Fitting an antibody to the charged face of a bacterial TUDOR domain

How do you bind a surface whose side chains are already well served by water? That is the problem posed by this site on the bacterial hypervirulence associated protein TUDOR domain-containing protein. Its strands and loops mix aspartate and glutamate with lysine, offering little nonpolar surface, and a binder has to compensate for the water it strips from each charge. All structures and binding effects here are computational predictions, with no experimental measurements behind them.

The target sequence is: MAKTFSKGDDVKWNWGNGQAEATVKEVHTERVERQIDGKTKTRNGSEDNPAYVLEQSDGQTVLKLHSELMPDD

The starting antibody Fv is: VH: QVQLVQSGAEVKKPGSSVKVSCKASGYTFTDHAISWVRQAPGQGLEWIGGIVPYYDYANYNAKFQGRVTITVDKSTTTAYMELSSLRSEDTAVYFCARRLRDTGRRAMDVWGQGTTVTVSS VL: DIQMTQSPSSLSASVGDRVTITCKASQSVYKYVAWYQQKPGKAPKFLIYAASTRASGVPDRFSGSGSGTDFTLTISSLQPEDFATYFCQQTDKSPSTFGQGTKLEIK

The predicted pose of the binder on its target:
């Protein structure tokens, strides 16, 4: 199994014609829910596919599963 | 004591390749990315690429894509950078550096001593 | 790529002086700037990250500030061992990029 990301790790994912980047703030092996831009966003984490609360450089929160992410740098 | 120790100086002809090693000690090798940075004589610093050893996952500056390969050997806690099709403008000191594991993102907290690569006819 | 422009390129100062070096990014890098000290023939030494956080073991006379595009490194009371070249680095986006350096010499 791939090693899960930890708080402080940088990660990236494909977005449009490029890539988006963020830093891991929280790791959850269960359902996680956050209010983002006035809407409830959820991800259903598990031990094999954790959910991450990420923060972009501008402070924006993003939720992603392990399967949606690549290591950055 | 955290330490990165690099291989010795190299003199190369144009068109050849160079492979520089970077032996890490004093920390858990798979916990930190390793970056490669070069400095031409009298010039500033230029990021070449890096590798995340746990994932064996390398990223490269597009300027070097196609000429550079960065690898690790986890059993010897050593990173390698190989640059091919060398030209005189590749003459530089090549550094490996450990990526900080903190909110500083791509900052580099520990540096190797540097390896001078001279490319001349 | 994000350009990092340092000012000044070189600087002469006396022991005890307050020295300020600036770094300007071509676009916002938020707080993600690091600073390094490099002496001739040596590897860079890590000083500051995240604009203002001192690395372990770095004397209190070194401080950093800034966000967005404008960043400064300040040495509050220059010591003989501080004569070196200083580089900023934006650490926000790949490829990470460095300023061209500021050489600090004794007057």
């Amino acid at each position: 199994m791939a090693k899960t990301f930890s708080k402080g790790d940088d990660v990236k994912w494909n977005w449009g014609n490029g890539q988006a980047e963020a830093t891991v703030k929280e790791v959850h092996t269960e359902r996680v829910e956050r209010q983002i831009d006035g809407k409830t966003k959820t991800r259903n984490g598990s031990e094999d596919n954790p959910a991450y609360v990420l923060e972009q450089s501008d402070g924006q929160t993003v939720l992603k599963l392990h399967s949606e992410l690549m290591p950055d740098d | 004591q955290v330490q990165l120790v690099q291989s010795g100086a190299e003199v190369k002809k144009p068109g050849s390749s160079v492979k520089v090693s970077c032996k890490a000690s004093g920390y858990t090798f798979t916990d930190h990315a390793i970056s490669w940075v070069r400095q031409a004589p009298g010039q500033g610093l230029e990021w070449i690429g890096g590798i995340v050893p746990y994932y064996d996952y390398a990223n490269y500056n597009a300027k070097f894509q196609g000429r550079v390969t960065i690898t690790v050997d986890k059993s010897t806690t050593t990173a390698y950078m190989e640059l091919s099709s060398l030209r005189s403008e590749d003459t530089a000191v090549y550094f490996c550096a450990r990526r900080l594991r903190d909110t500083g993102r791509r900052a580099m907290d520990v540096w190797g001593q540097g390896t001078t690569v001279t490319v001349s006819s | 790529d994000i350009q990092m422009t340092q000012s000044p390129s070189s600087l002469s100062a006396s022991v005890g002086d307050r020295v300020t070096i600036t770094c300007k990014a071509s676009q916002s890098v938020y707080k993600y700037v690091a600073w390094y000290q490099q002496k001739p023939g040596k590897a860079p030494k890590f000083l500051i990250y995240a604009a203002s956080t001192r690395a372990s073991g770095v004397p209190d006379r070194f401080s950093g500030s800034g966000s967005g595009t404008d960043f400064t490194l300040t040495i509050s009371s220059l010591q003989p061992e501080d004569f070196a070249t200083y580089f900023c680095q934006q650490t926000d986006k790949s490829p990470s990029t460095f300023g061209q350096g500021t050489k600090l010499e004794i007057k």

Antibody residues carry H: or L: for the heavy or light chain, and target residues have no prefix. Numbering runs sequentially along each chain. Each mutant is made from, and compared with, the best design so far, which I call the reference.

The first mutant is H:R106N in CDR-H3, where the arginine forms salt bridges with E21 and D72 and rests against D73. The replacement is predicted to destabilize the complex, so the starting design remains the reference. No reliable binding pose emerges. Asparagine is short and neutral, and probably cannot satisfy this group of carboxylates.

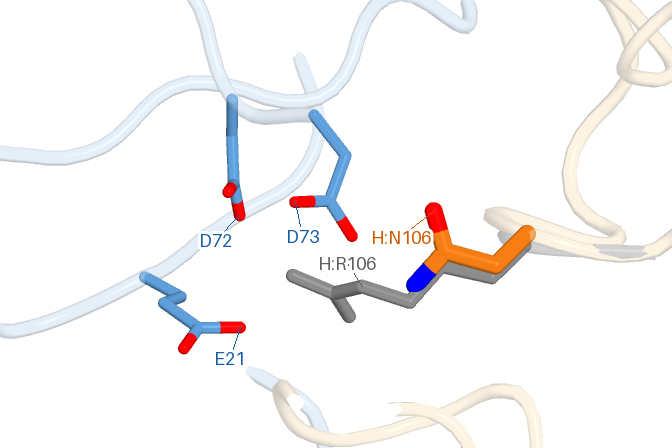
H:R106N is laid onto the earlier design's pose, with the old side chain in gray, the new one in orange and target residues E21, D72 and D73 in blue. The close-ups each come from a single predicted structure, whose polar contacts are dashed; the discussion ignores those that don't recur across predictions.

Next, H:Y54K in CDR-H2 comes together with H:D102Y in CDR-H3. The old tyrosine leans on K3, while the aspartate has no consistent partner. Predicted affinity increases, and both replacements enter the reference. H:K54 hydrogen bonds to K3 through its own backbone and also bonds to the backbone of T4. H:Y102 lies against K7 and G8, and H:V52 gains contact with D73. Added packing and a more positive charge near an acidic surface could both help, but their contributions cannot be separated.

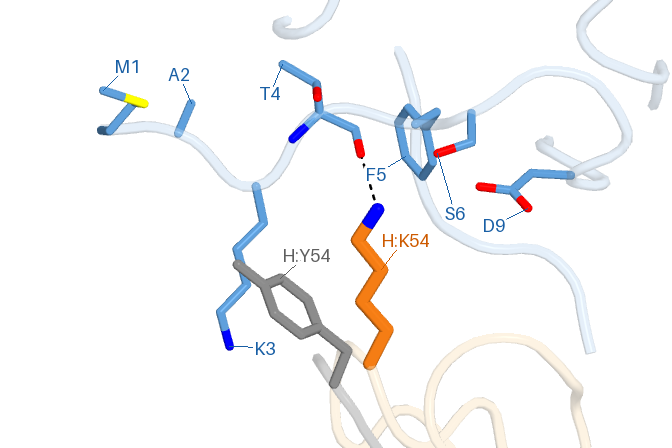
H:Y54K is shown with the target stretch from M1 to S6 and with D9.

H:V52F enlarges the CDR-H2 valine that now touches D73. The predicted effect is about neutral, and valine stays. The phenylalanine contacts D9, while H:Y55 gains a hydrogen bond to D9 and loses its bond to the T4 backbone. H:Y57 also loses its bond to K12. This looks like an exchange of contacts with no net benefit.

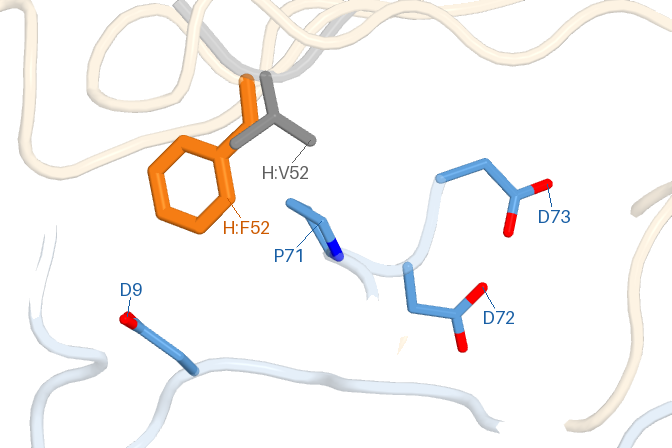
H:V52F is shown near D9, P71, D72 and D73.

H:Y55R changes a CDR-H2 tyrosine that sits against K3, F5 and P71 and hydrogen bonds to the backbone of K3 and T4. By the model, this mutant is far less likely to bind, and it is dropped. It cannot be placed on the target with confidence. F5 and P71 form a small nonpolar patch, where a charged guanidinium group is probably a poor substitute for an aromatic ring.

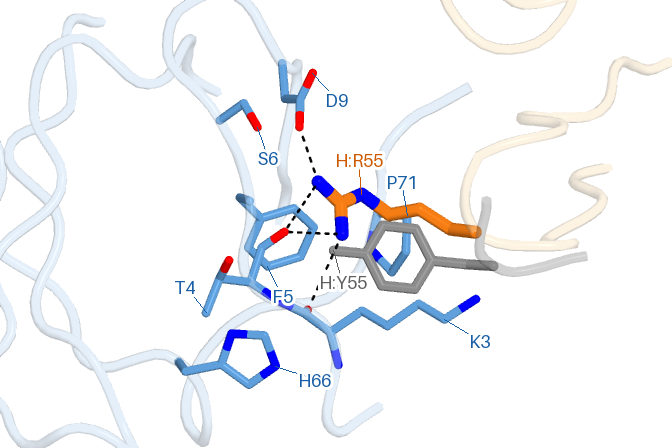
H:Y55R is shown with target residues including K3, T4, F5 and P71.

H:R105E reverses the charge of a CDR-H3 residue that pairs with E21 and hydrogen bonds to S57. Predicted affinity decreases sharply, so the arginine is retained. There is no dependable pose to inspect, but a glutamate facing E21 would be expected to turn attraction into repulsion.

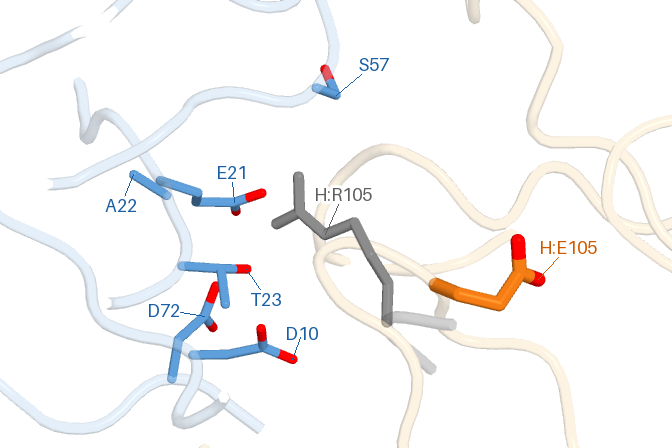
H:R105E is shown among D10, E21, A22, T23, S57 and D72.

H:G50L and H:N59D are made together in CDR-H2. The glycine just grazes D73, and the asparagine rests against it. The predicted effect is strongly negative, and neither is kept. The model finds no convincing arrangement for the complex. Leucine may crowd the target's acidic tail, aspartate may repel it, or both may happen.

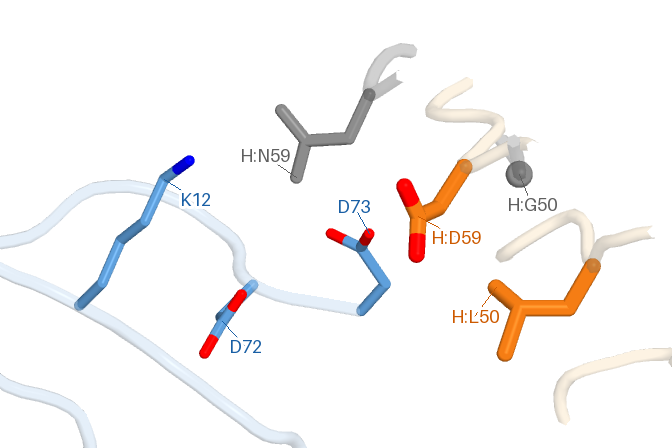
H:N59D and H:G50L are shown with K12, D72 and D73.

In CDR-L1, L:Y30P replaces a tyrosine that covers the loop residues S57 and D58. Predicted affinity is about unchanged, and the reference stands. Proline still touches S57, but H:R105 loses its bonds to E21 and S57, and H:Y57 its hydrogen bond to K12. The contacts do not explain why these losses cost so little.

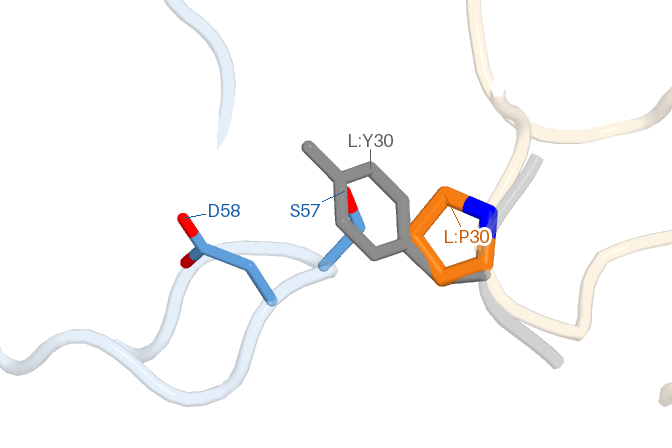
L:Y30P is shown beside S57 and D58.

H:K54Y restores the original tyrosine and is combined with H:T103F in CDR-H3. The lysine hydrogen bonds with K3 and T4, while the threonine only brushes K25. By the model, the mutant is about as likely to bind as the reference, which stays in place. H:Y54 returns to lying against K3, and H:F103 meets K7, G8 and T23. Either the lysine matters little, or the new ring offsets its loss.

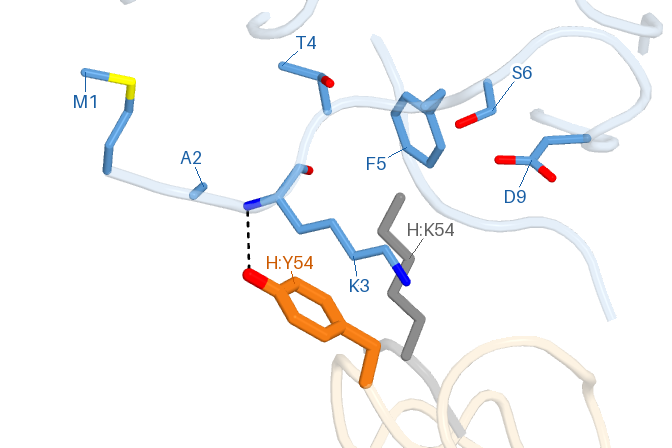
H:K54Y is shown with target residues M1 to S6 and D9.

H:Y55F removes only the hydroxyl from the tyrosine that contacts K3, F5 and P71 and bonds to the K3 and T4 backbone. This is predicted to stabilize the complex, and the mutant becomes the reference. The hydrogen bonds are gone, but the ring nestles against K3, T4, F5 and P71. Taken with the arginine result, this suggests that nonpolar packing is what counts here. A partly buried hydroxyl can cost more in lost hydration than its hydrogen bonds repay.

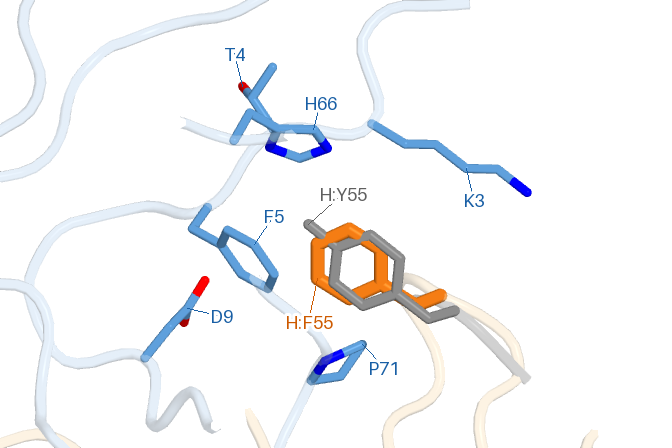
H:Y55F is shown among K3, T4, F5, D9, H66 and P71.

L:S94R puts a long cation in CDR-L3, where serine has only glancing contact with E21. Predicted affinity hardly moves, so serine stays. The arginine forms a salt bridge with D72 and a hydrogen bond to Q19, and H:R106 picks up contact with D73. However, the new charge also lands close to K12, and that repulsion may cancel the gains.

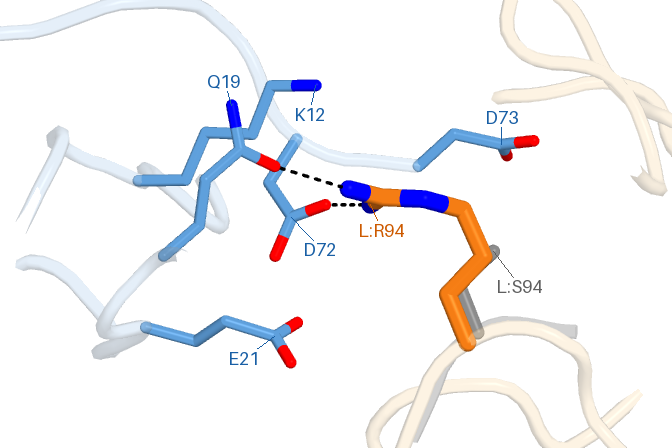
L:S94R is shown with K12, Q19, E21, D72 and D73.

H:G50A is paired with H:R105Y. In the current reference, the glycine backbone hydrogen bonds to D73, and the arginine engages E21 and S57. The predicted effect is roughly neutral, and the pair is not carried forward. The pose shifts, leaving H:A50 scarcely touching D73, while H:Y105 bonds to S57 and, through its backbone, to E21. H:R101 trades its bond to the K7 backbone for one to the G8 backbone and pairs with D10, which also bonds to the H:Y102 backbone. Meanwhile H:K54 loses its bond to T4, and H:Y57 its packing against K12. A positive charge at H:105 thus seems dispensable when the interface can rearrange.

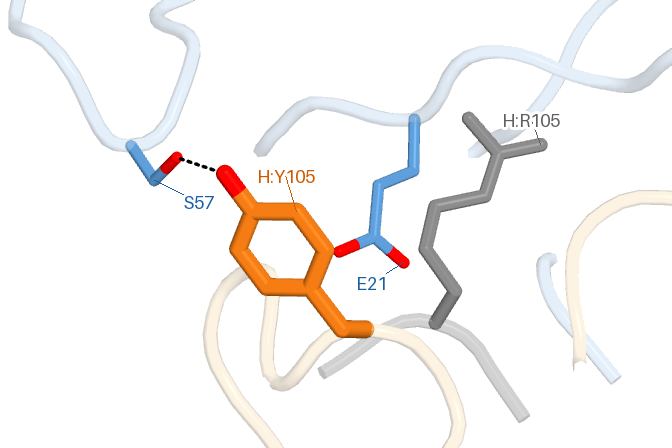
H:R105Y is shown with E21 and S57, with the old binder laid onto the new pose.

H:R101L replaces the CDR-H3 arginine that hydrogen bonds to the K7 backbone. This mutant is less likely to bind, by the model, and is set aside. Leucine finds no lasting contact, presumably because its side chain has neither the reach nor the hydrogen bond donors for this polar spot.

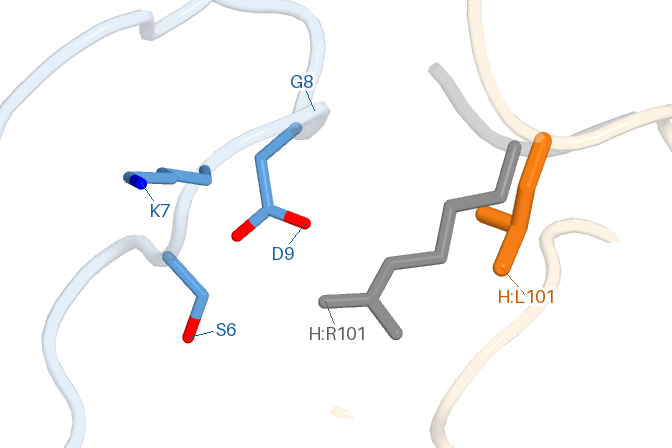
H:R101L is shown alongside S6, K7, G8 and D9.

L:Y32L swaps a CDR-L1 ring resting on S57 for a smaller, branched side chain. The predicted effect is positive, and leucine joins the reference. It keeps the S57 contact, while H:R105 settles against E21 and A22 and H:R106 gains a salt bridge with D73. The benefit may be indirect, with less bulk allowing CDR-H3 to seat more closely.

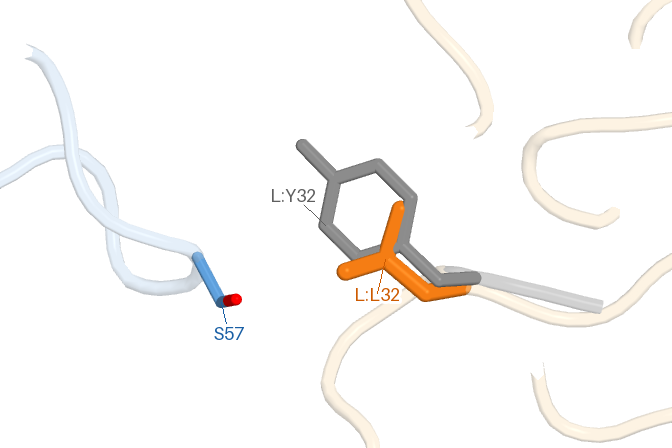
L:Y32L is shown next to S57.

H:Y57F takes the hydroxyl off a CDR-H2 tyrosine that hydrogen bonds to K12 and lies against K12 and P71. The complex is predicted to be about equally stable, and tyrosine remains. Phenylalanine keeps P71 and touches D72 in place of K12. Unlike at H:55, the hydroxyl here seems roughly to pay its way.

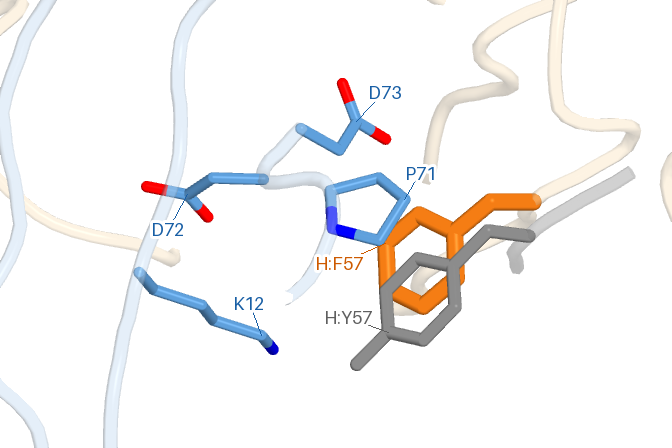
H:Y57F is shown with K12, P71, D72 and D73.

L:Y30G removes the side chain that covers S57 and D58. The replacement is predicted to destabilize the complex severely and is discarded. Glycine makes no persistent contact. H:R105 loses its hold on A22 and S57 and pairs with D72, while H:R101 comes away from G8. Since proline was tolerated in an earlier reference, this position probably needs some contact with S57 or some restraint on the loop, and glycine supplies neither.

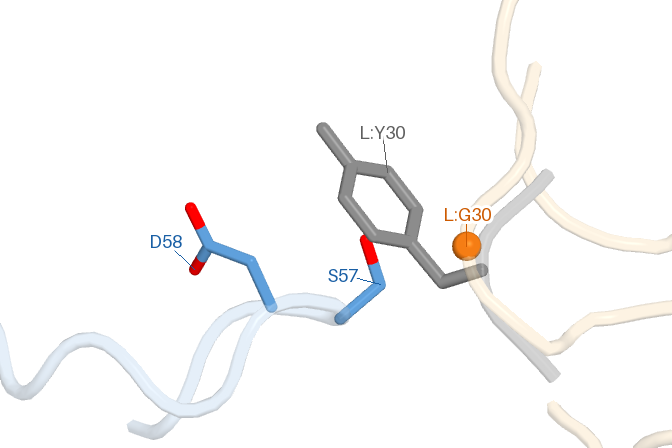
L:Y30G is shown beside S57 and D58.

H:R106K changes the cation that now forms salt bridges with E21, D72 and D73. Predicted affinity increases, making this mutant the reference. Lysine keeps the bridges to E21 and D72. New packing appears between H:A33 and D73, H:F55 and T4, and H:Y57 and M70, although H:Y57 loses its hydrogen bond to K12 and H:R101 its contact with G8. Given the asparagine result, the position seems to need a long, positive side chain, and lysine's smaller head group may fit more easily.

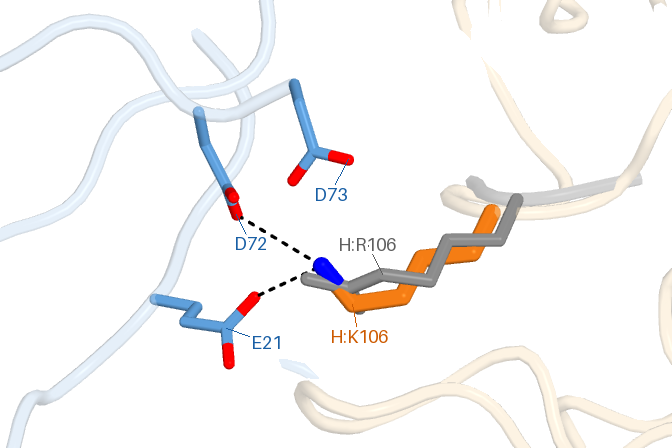
H:R106K is shown with E21, D72 and D73.

The best design overall carries H:Y54K, H:Y55F, H:D102Y, H:R106K and L:Y32L. By the model, it is far more likely to bind than the starting antibody, and its interface is predicted with confidence.

Its sequence is: VH: QVQLVQSGAEVKKPGSSVKVSCKASGYTFTDHAISWVRQAPGQGLEWIGGIVPKFDYANYNAKFQGRVTITVDKSTTTAYMELSSLRSEDTAVYFCARRLRYTGRKAMDVWGQGTTVTVSS VL: DIQMTQSPSSLSASVGDRVTITCKASQSVYKLVAWYQQKPGKAPKFLIYAASTRASGVPDRFSGSGSGTDFTLTISSLQPEDFATYFCQQTDKSPSTFGQGTKLEIK

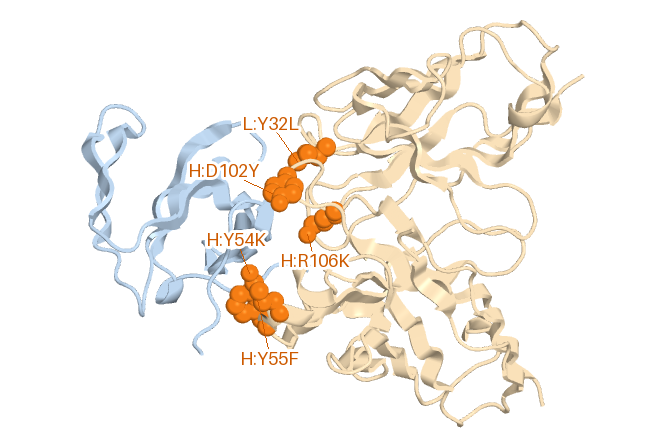
The whole final complex is shown with the target in pale blue, the binder in pale orange and the side chains that differ from the start as orange spheres.

For this target, the predictions favor long cations facing the acidic residues: lysine at H:106 for E21 and D72, and arginine at H:101 for D9 and the K7 backbone. H:R99 also engages D10 and D73, though it was never varied. They favor a nonpolar ring at H:55 over F5 and P71, with either tyrosine or phenylalanine nearby at H:57. Lysine at H:54 and tyrosine at H:102 are favored as a pair along the target's N-terminal stretch. Around S57, the preferences are leucine at L:32, a side chain that maintains contact at L:30, and a hydrogen bond donor at H:105.

The predictions argue against an acid at H:105, arginine at H:55, glycine at L:30, shorter neutral residues at H:101 or H:106, and the combination of bulk at H:50 with an acid at H:59. Adding a salt bridge offers little expected benefit when the new cation also has to sit beside a target lysine.